Client: The target is a cyclic nucleotide-binding domain-containing protein from Actinomycetota. Where does my nanobody sit on it?

Target: MLTEIHHLREFKIFEELNERELEVIASIANTDEVETGTILTRVGTSPSTLYLIMKGLVSIMTSGPEGEQVTVDQVGPGHIVGWSALTGTQMYTASTVTAEPSTLIVINGRKLRQIFEVNNHIGYRVLKGIGYTLARRMAAIETKIAVNSGGKG

Starting nanobody: QVQLVESGGGLVQAGGSLRLSCAASERSISRYDMGWFRQAPGKEREFVAAIKRAFSNTDYADSVKGRFTISRDNNKNTISLQMNSLKPEDTAVYYCAAAEDAIFHRSPESWDHWGQGTQVTVSS

In silico complex, binder last:
């Protein structure tokens, strides 16, 4: 299903892009409906796809001490998973799975990086937005760690 | 910076209904993720419901799905929480929350602005 540019405007990573630039992004984006329990990224695998959440909820997972899957946190509409596809890392850094029926914008990471290489302005603006998102995610995780470590000096 | 004031709390019998309201001032809520959290005595503040700026999508804690409904009225600059089929376990102080970007919207740590809270007590 083709992605409309007004859906892309809802995402902070694209907020500085003009209409023509959004059309370029939309040309490589597809909107998919997925069921609960759909694995979007697997830690340690080759990153290929960026996912933008239009509807639903996505769990960010890690392995617990005995190998069990543990939810670190959950992200919803207006947020993204799978940004390793853009940052040049060789592997996804987290496993993510849908926690409910979801509507996702799906973007091939290689195609998006090719757009950045041809038009560095688009690349700069989008990667700046991803940097902002990562900083906010890190701050939230640090706060959670501080709360869970309560009582330690 | 946005300021939030909750109202509509009170005492209600199990099975009853109550509607909470949160009035926002200083800023339009159209720019914000908005949510409701609650805290029972001796427990941590827990997620109840959110309405996201992006796509105006809603999300609910499993414990309240099908019973509670969050809504937003941009003209009145308010959000509401309609609570039906109330249970004694719903007894708590209910807090309205706002953030321009609540990345982990189910976690209280992602929310920047909080109201003072309104008490809801559900008797058996």
């Amino acid at each position: 299903m083709l992605t409309e540019i007004h859906h892309l405007r809802e995402f902070k990573i694209f907020e500085e892009l003009n209409e023509r630039e959004l059309e370029v992004i939309a040309s490589i984006a597809n909107t998919d409906e997925v069921e609960t329990g759909t694995i979007l990224t697997r830690v340690g695998t080759s990153p290929s796809t960026l996912y933008l959440i239009m509807k639903g909820l996505v769990s960010i997972m890690t392995s617990g001490p005995e190998g069990e899957q543990v939810t670190v946190d959950q992200v919803g509409p207006g947020h993204i998973v799978g940004w390793s596809a853009l940052t040049g890392t060789q592997m996804y850094t987290a496993s993510t799975v849908t926690a409910e029926p979801s509507t996702l914008i799906v973007i091939n990471g290689r195609k998006l990086r090719q757009i950045f290489e041809v038009n560095n302005h688009i690349g700069y603006r989008v990667l700046k937005g991803i940097g902002y998102t990562l900083a906010r995610r890190m701050a939230a995780i640090e706060t959670k760690i501080a709360v869970n470590s309560g009582g330690k000096g | 910076q946005v300021q939030l004031v909750e109202s509509g709390g009170g005492l209600v019998q199990a099975g009853g209904s109550l509607r909470l309201s949160c009035a926002a001032s200083e800023r339009s809520i159209s720019r914000y993720d908005m949510g409701w959290f609650r805290q029972a005595p001796g427990k941590e503040r827990e997620f109840v419901a959110a309405i996201k700026r992006a796509f105006s999508n809603t999300d609910y804690a499993d414990s309240v799905k099908g019973r509670f409904t969050i809504s937003r009225d941009n003209n009145k600059n308010t959000i509401s929480l309609q609570m039906n089929s109330l249970k004694p376990e719903d007894t708590a102080v209910y807090y309205c929350a706002a953030a321009e970007d609540a990345i982990f919207h189910r976690s209280p740590e992602s929310w920047d602005h909080w109201g003072q809270g309104t008490q809801v007590t559900v008797s058996s």

Consultant: Its CDR2 and CDR3 loops cover a patch of helices and strands. All structures and outcomes here are computed predictions, not measurements. Numbering is sequential along each chain, and residues are the nanobody's unless marked as the target's.

Client: Is I103V a favourable replacement?

Consultant: Yes, it is predicted to be favourable. In CDR3, isoleucine rests against target H79 and R137. Valine keeps both and adds target R136, while D101 gains target Y132 and E109 gains target K144. The smaller side chain may let the loop settle closer. This mutant becomes the current lead.

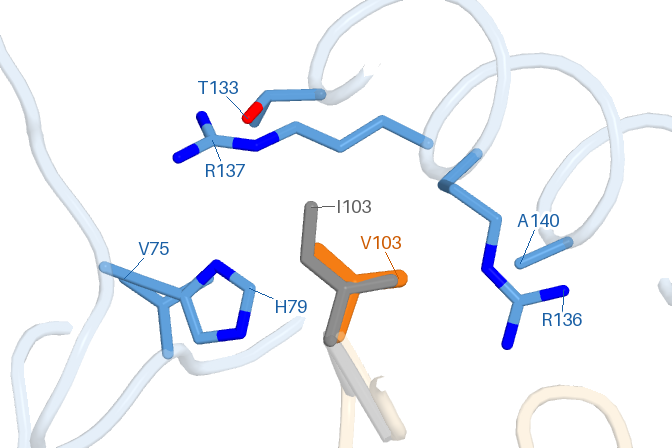
I103V, with the old side chain gray, the new one orange, and target residues including H79, R136 and R137 blue. Here and below, any dashes link polar atoms that lie close in one sampled model; the discussion ignores those that don't recur across predictions.

Client: Does D101A leave binding better or worse than in the current lead?

Consultant: Far worse, by prediction. This CDR3 aspartate hydrogen-bonds to target H79, touches target K12 and Y132, and bonds through its backbone to target R136. With alanine, the nanobody cannot be placed reliably, suggesting that the carboxylate anchors the loop.

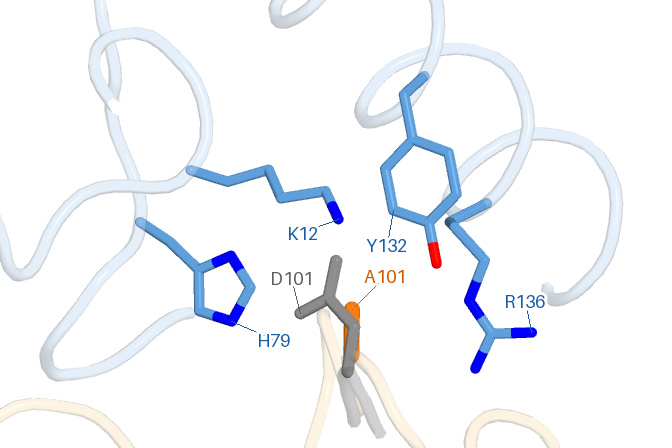
D101A beside target K12, H79, Y132 and R136.

Client: Is D59Y likely to hurt the interaction?

Consultant: Yes, it is predicted to hurt. In CDR2, aspartate lies near the like-charged target E100. Tyrosine reaches target G56 and P77, but hydrogen bonds from F55 to target E10 and from N57 to target M54 disappear. Fitting the ring may displace its neighbours.

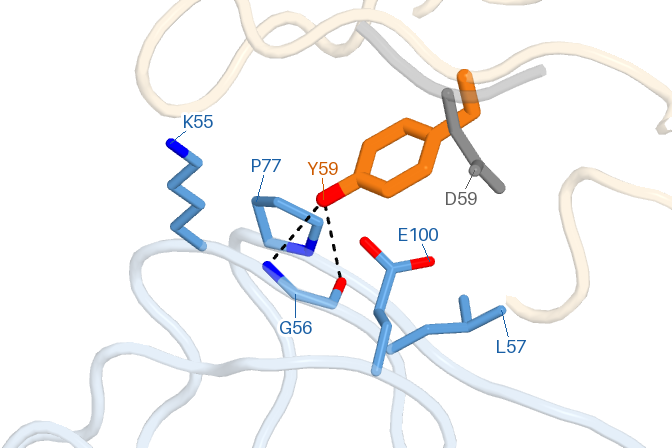
D59Y with target G56, P77 and E100.

Client: What is the expected effect of S107R?

Consultant: Essentially none is expected. The CDR3 serine's hydrogen bond to target D73 becomes a salt bridge, and arginine also bonds to the backbone of target V72. Repulsion from nearby target K144 may cancel those gains. Serine stays.

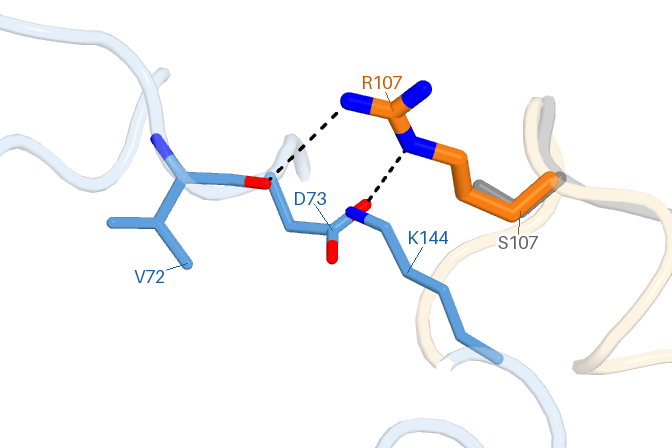
S107R near target V72, D73 and K144.

Client: Does the R106N mutant bind more tightly than the current lead?

Consultant: No, far less tightly in the prediction. This CDR3 arginine lies against target L57, and the mutant has no dependable binding arrangement. Asparagine may be too short to take its place.

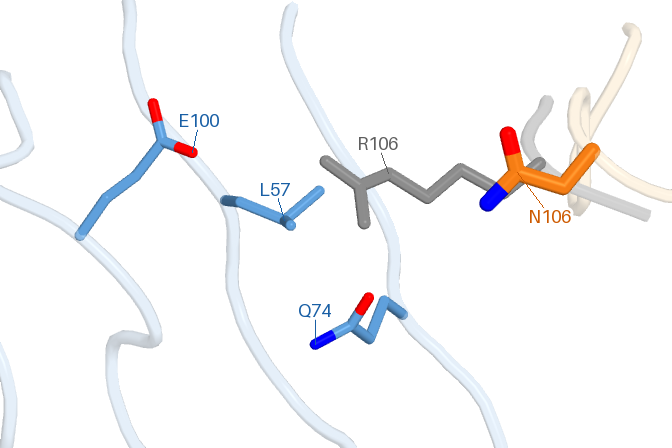
R106N with target L57, Q74 and E100.

Client: Is R106M a favourable change?

Consultant: No, it is predicted to be strongly unfavourable, again with uncertain placement. Methionine is long and should suit target L57, so hydrophobic contact seems insufficient. Both replacements remove a positive charge, which may matter near target E100.

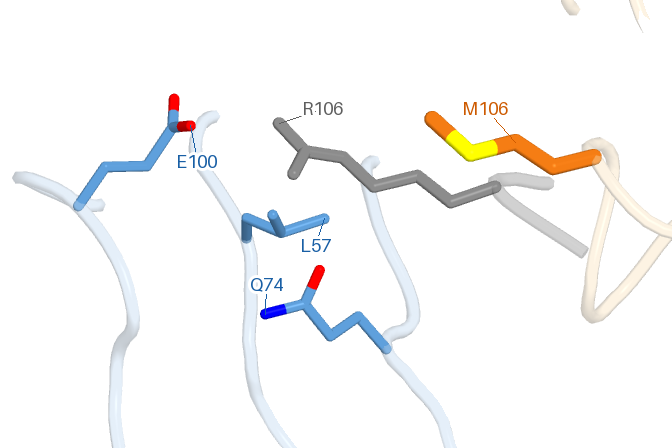
R106M with target L57, Q74 and E100.

Client: Is binding better or worse with H105I?

Consultant: Far worse, as modelled. The CDR3 histidine only grazes target L57, Q74 and G76, and isoleucine still grazes the first two. A54 loses target P77 and D101 loses target Y132, but the contacts hardly explain so large a drop.

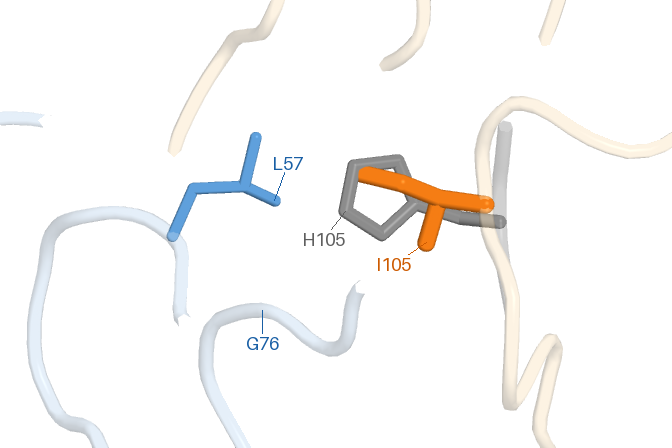
H105I beside target L57 and G76.

Client: Is V103N likely to hurt the interaction?

Consultant: Yes, the predicted harm is large. Valine nestles against target H79, R136 and R137, whereas asparagine leaves the complex poorly defined. Since isoleucine also fits, this spot probably needs a nonpolar group against the ring and the arginine stems.

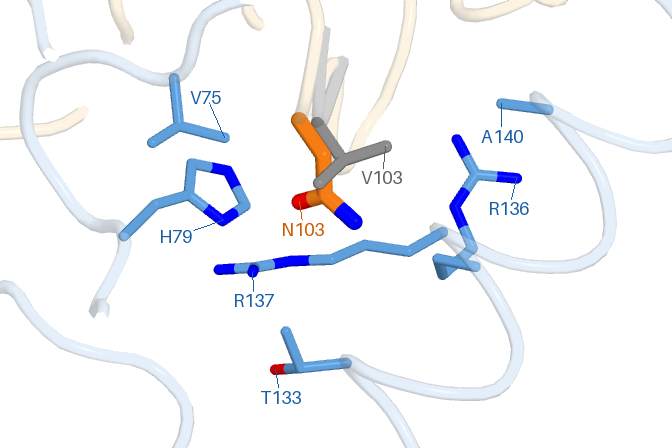
V103N laid onto the earlier design's pose, with target H79, R136 and R137.

Client: What effect should I expect from R53K?

Consultant: Binding is expected to stay about the same. The CDR2 arginine makes a salt bridge with target E10 and bonds to its backbone, while lysine only brushes it. Those bonds therefore seem to contribute little. The current lead keeps arginine.

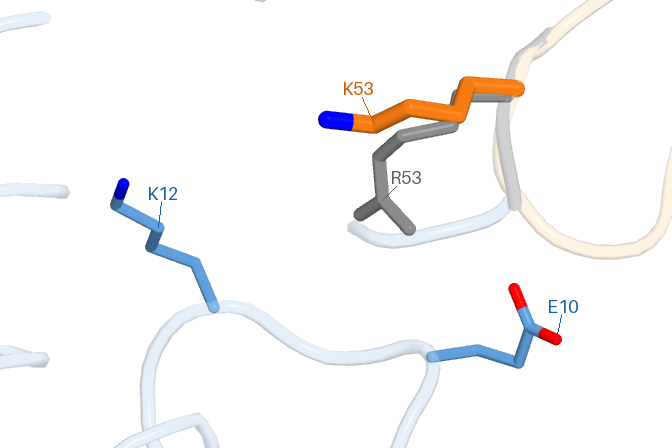
R53K near target E10 and K12.

Client: Does the A102Q mutant bind more tightly?

Consultant: No, it is predicted to bind far less tightly. This CDR3 alanine only skims target H79 and R136, yet glutamine leaves no trustworthy placement. There may be no room for a longer side chain.

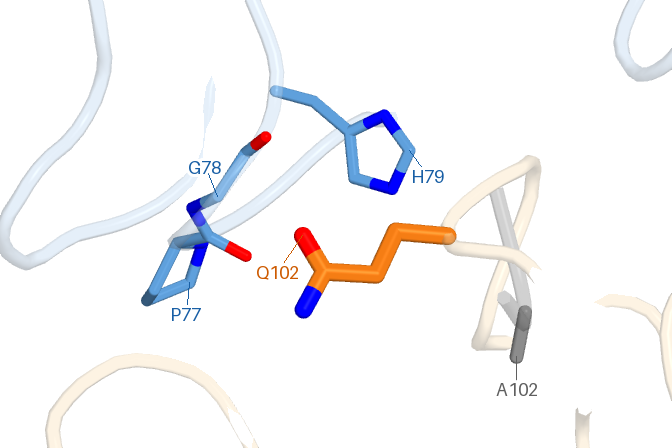
A102Q laid onto the earlier design's pose, with target P77, G78 and H79.

Client: Is F55M favourable for binding?

Consultant: No, it is computed to be very unfavourable. The CDR2 ring lies across target H7, E10, F11 and M54, while methionine keeps only target E10 and loses the backbone hydrogen bond to it. R53's salt bridge and R106's contact with target L57 also go. A flexible chain apparently cannot replace the broad aromatic face.

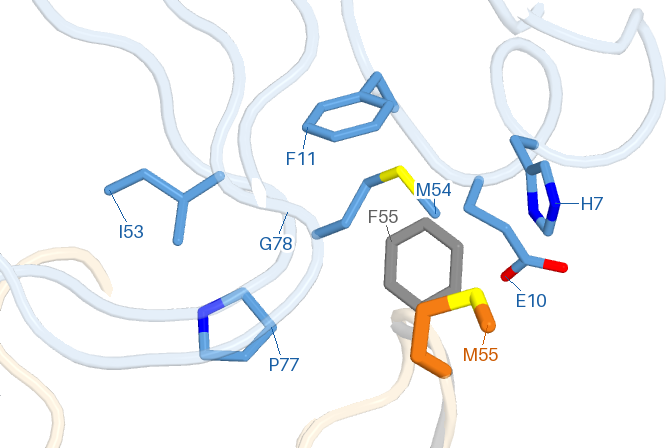
F55M among target H7, E10, F11 and M54.

Client: Does N57S leave binding better or worse?

Consultant: Better, by prediction. In CDR2, serine keeps asparagine's contact with target P77 but gives up its hydrogen bond to the backbone of target M54, and A54 loses its packing against target P77. The contacts don't explain the gain, though less bulk may ease the fit. This mutant, which also carries I103V, becomes the current lead.

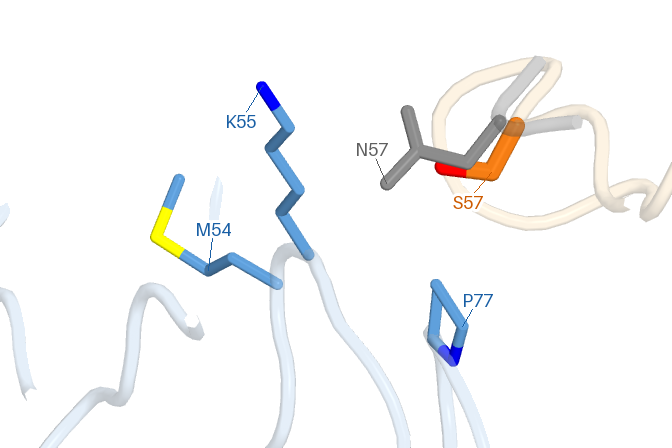
N57S beside target M54, K55 and P77.

Client: Is A102G likely to hurt?

Consultant: Yes, a large loss is predicted. Of alanine's light contacts with target H79 and R136, glycine retains the first. K52 also loses target P77, and D101 loses target K12. Glycine may loosen the loop where glutamine may crowd it.

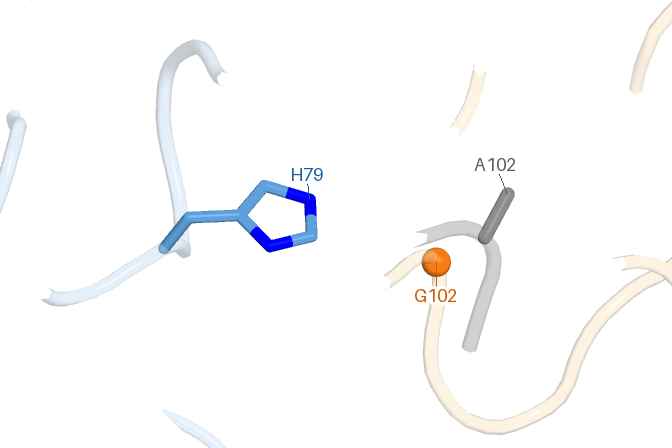
A102G next to target H79.

Client: What is the expected effect of F104Y?

Consultant: No real change is expected. In CDR3, tyrosine keeps the contacts with target D73, V75, R137 and A140, though not with target I60 and I141. Either aromatic ring seems to serve, and phenylalanine stays.

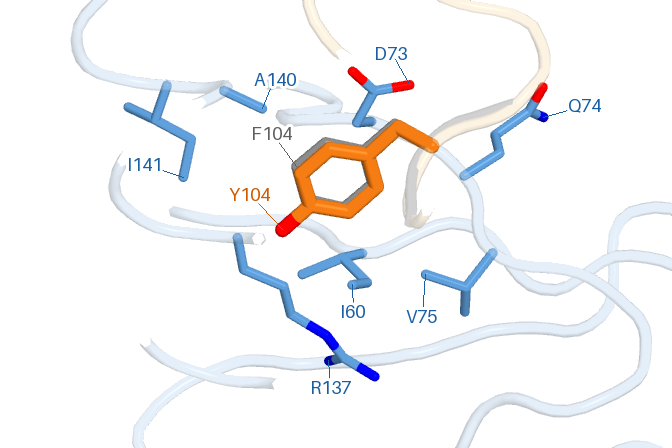
F104Y among target I60, D73, V75, R137, A140 and I141.

Client: Does the A54V mutant bind more tightly than the current lead?

Consultant: No, less tightly, as modelled. The CDR2 alanine sits at the fringe of target E10, P77 and G78. Valine presses on the first two, and S57 gains a bond to target M54. However, R53 and F55 lose hydrogen bonds to target E10, and D101 loses target K12. The added bulk may shift the loop.

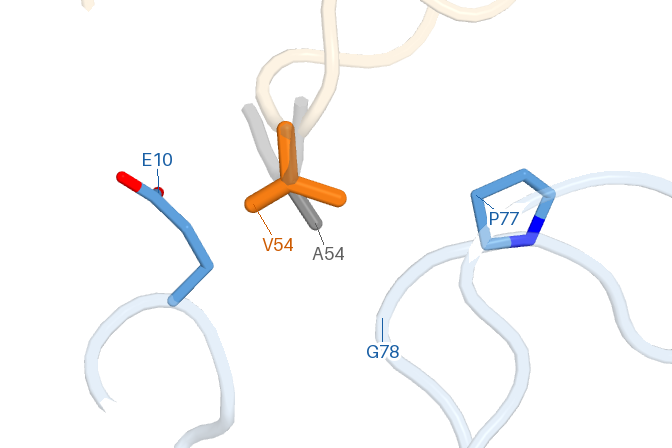
A54V with target E10, P77 and G78.

Client: Is K52I a favourable replacement?

Consultant: Yes, it is predicted to be favourable, and it joins the current lead. The CDR2 lysine leans on target P77, which isoleucine scarcely reaches. R53 loses its hydrogen bond to target E10, and V103 loses target H79, so the contacts don't account for the improvement.

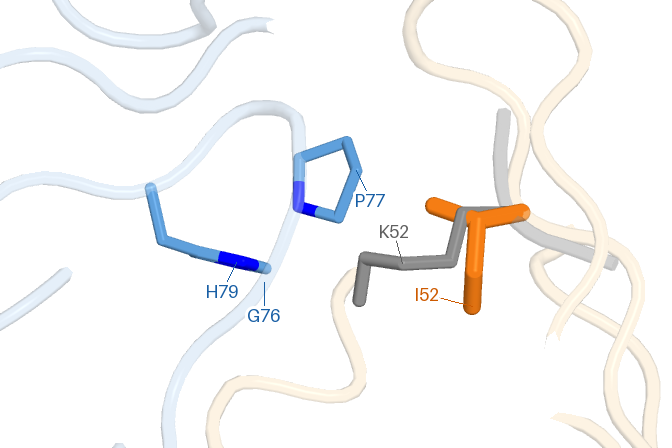
K52I near target G76, P77 and H79.

Client: Which design comes out best overall?

Consultant: K52I+N57S+I103V, predicted to bind far better than the start, with a confidently modelled interface.

Final nanobody: QVQLVESGGGLVQAGGSLRLSCAASERSISRYDMGWFRQAPGKEREFVAAIIRAFSSTDYADSVKGRFTISRDNNKNTISLQMNSLKPEDTAVYYCAAAEDAVFHRSPESWDHWGQGTQVTVSS

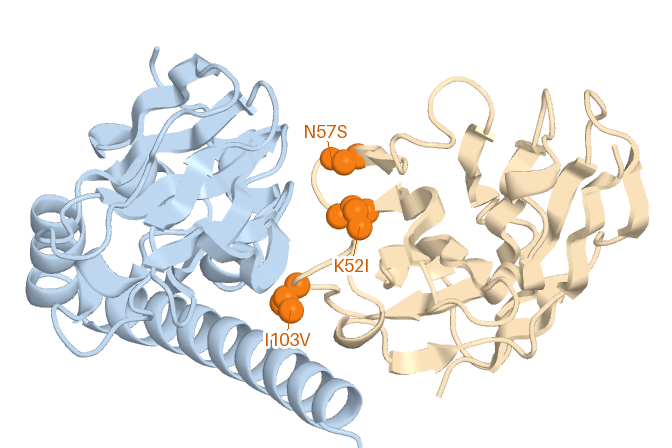
The final complex, with the target pale blue, the nanobody pale orange and the side chains of K52I+N57S+I103V as orange spheres.

Client: What does this target want from a binder?

Consultant: The predictions favour two aromatic anchors: F55 against target H7, F11 and M54, and phenylalanine or tyrosine at 104 against target V75, R137 and A140. They also favour aspartate at 101 bonding to target H79, alanine at 102, a compact nonpolar valine at 103, and keeping H105 and R106. In CDR2, they prefer isoleucine at 52 and a small serine at 57. Lysine at 53 and arginine at 107 are tolerated.

They argue against valine's bulk at 54, tyrosine at 59, losing the ring at 55, a polar amide at 103, and removing the charge at 101 or 106. Extra contacts alone are a poor guide to predicted binding here, especially when they come at a neighbour's expense.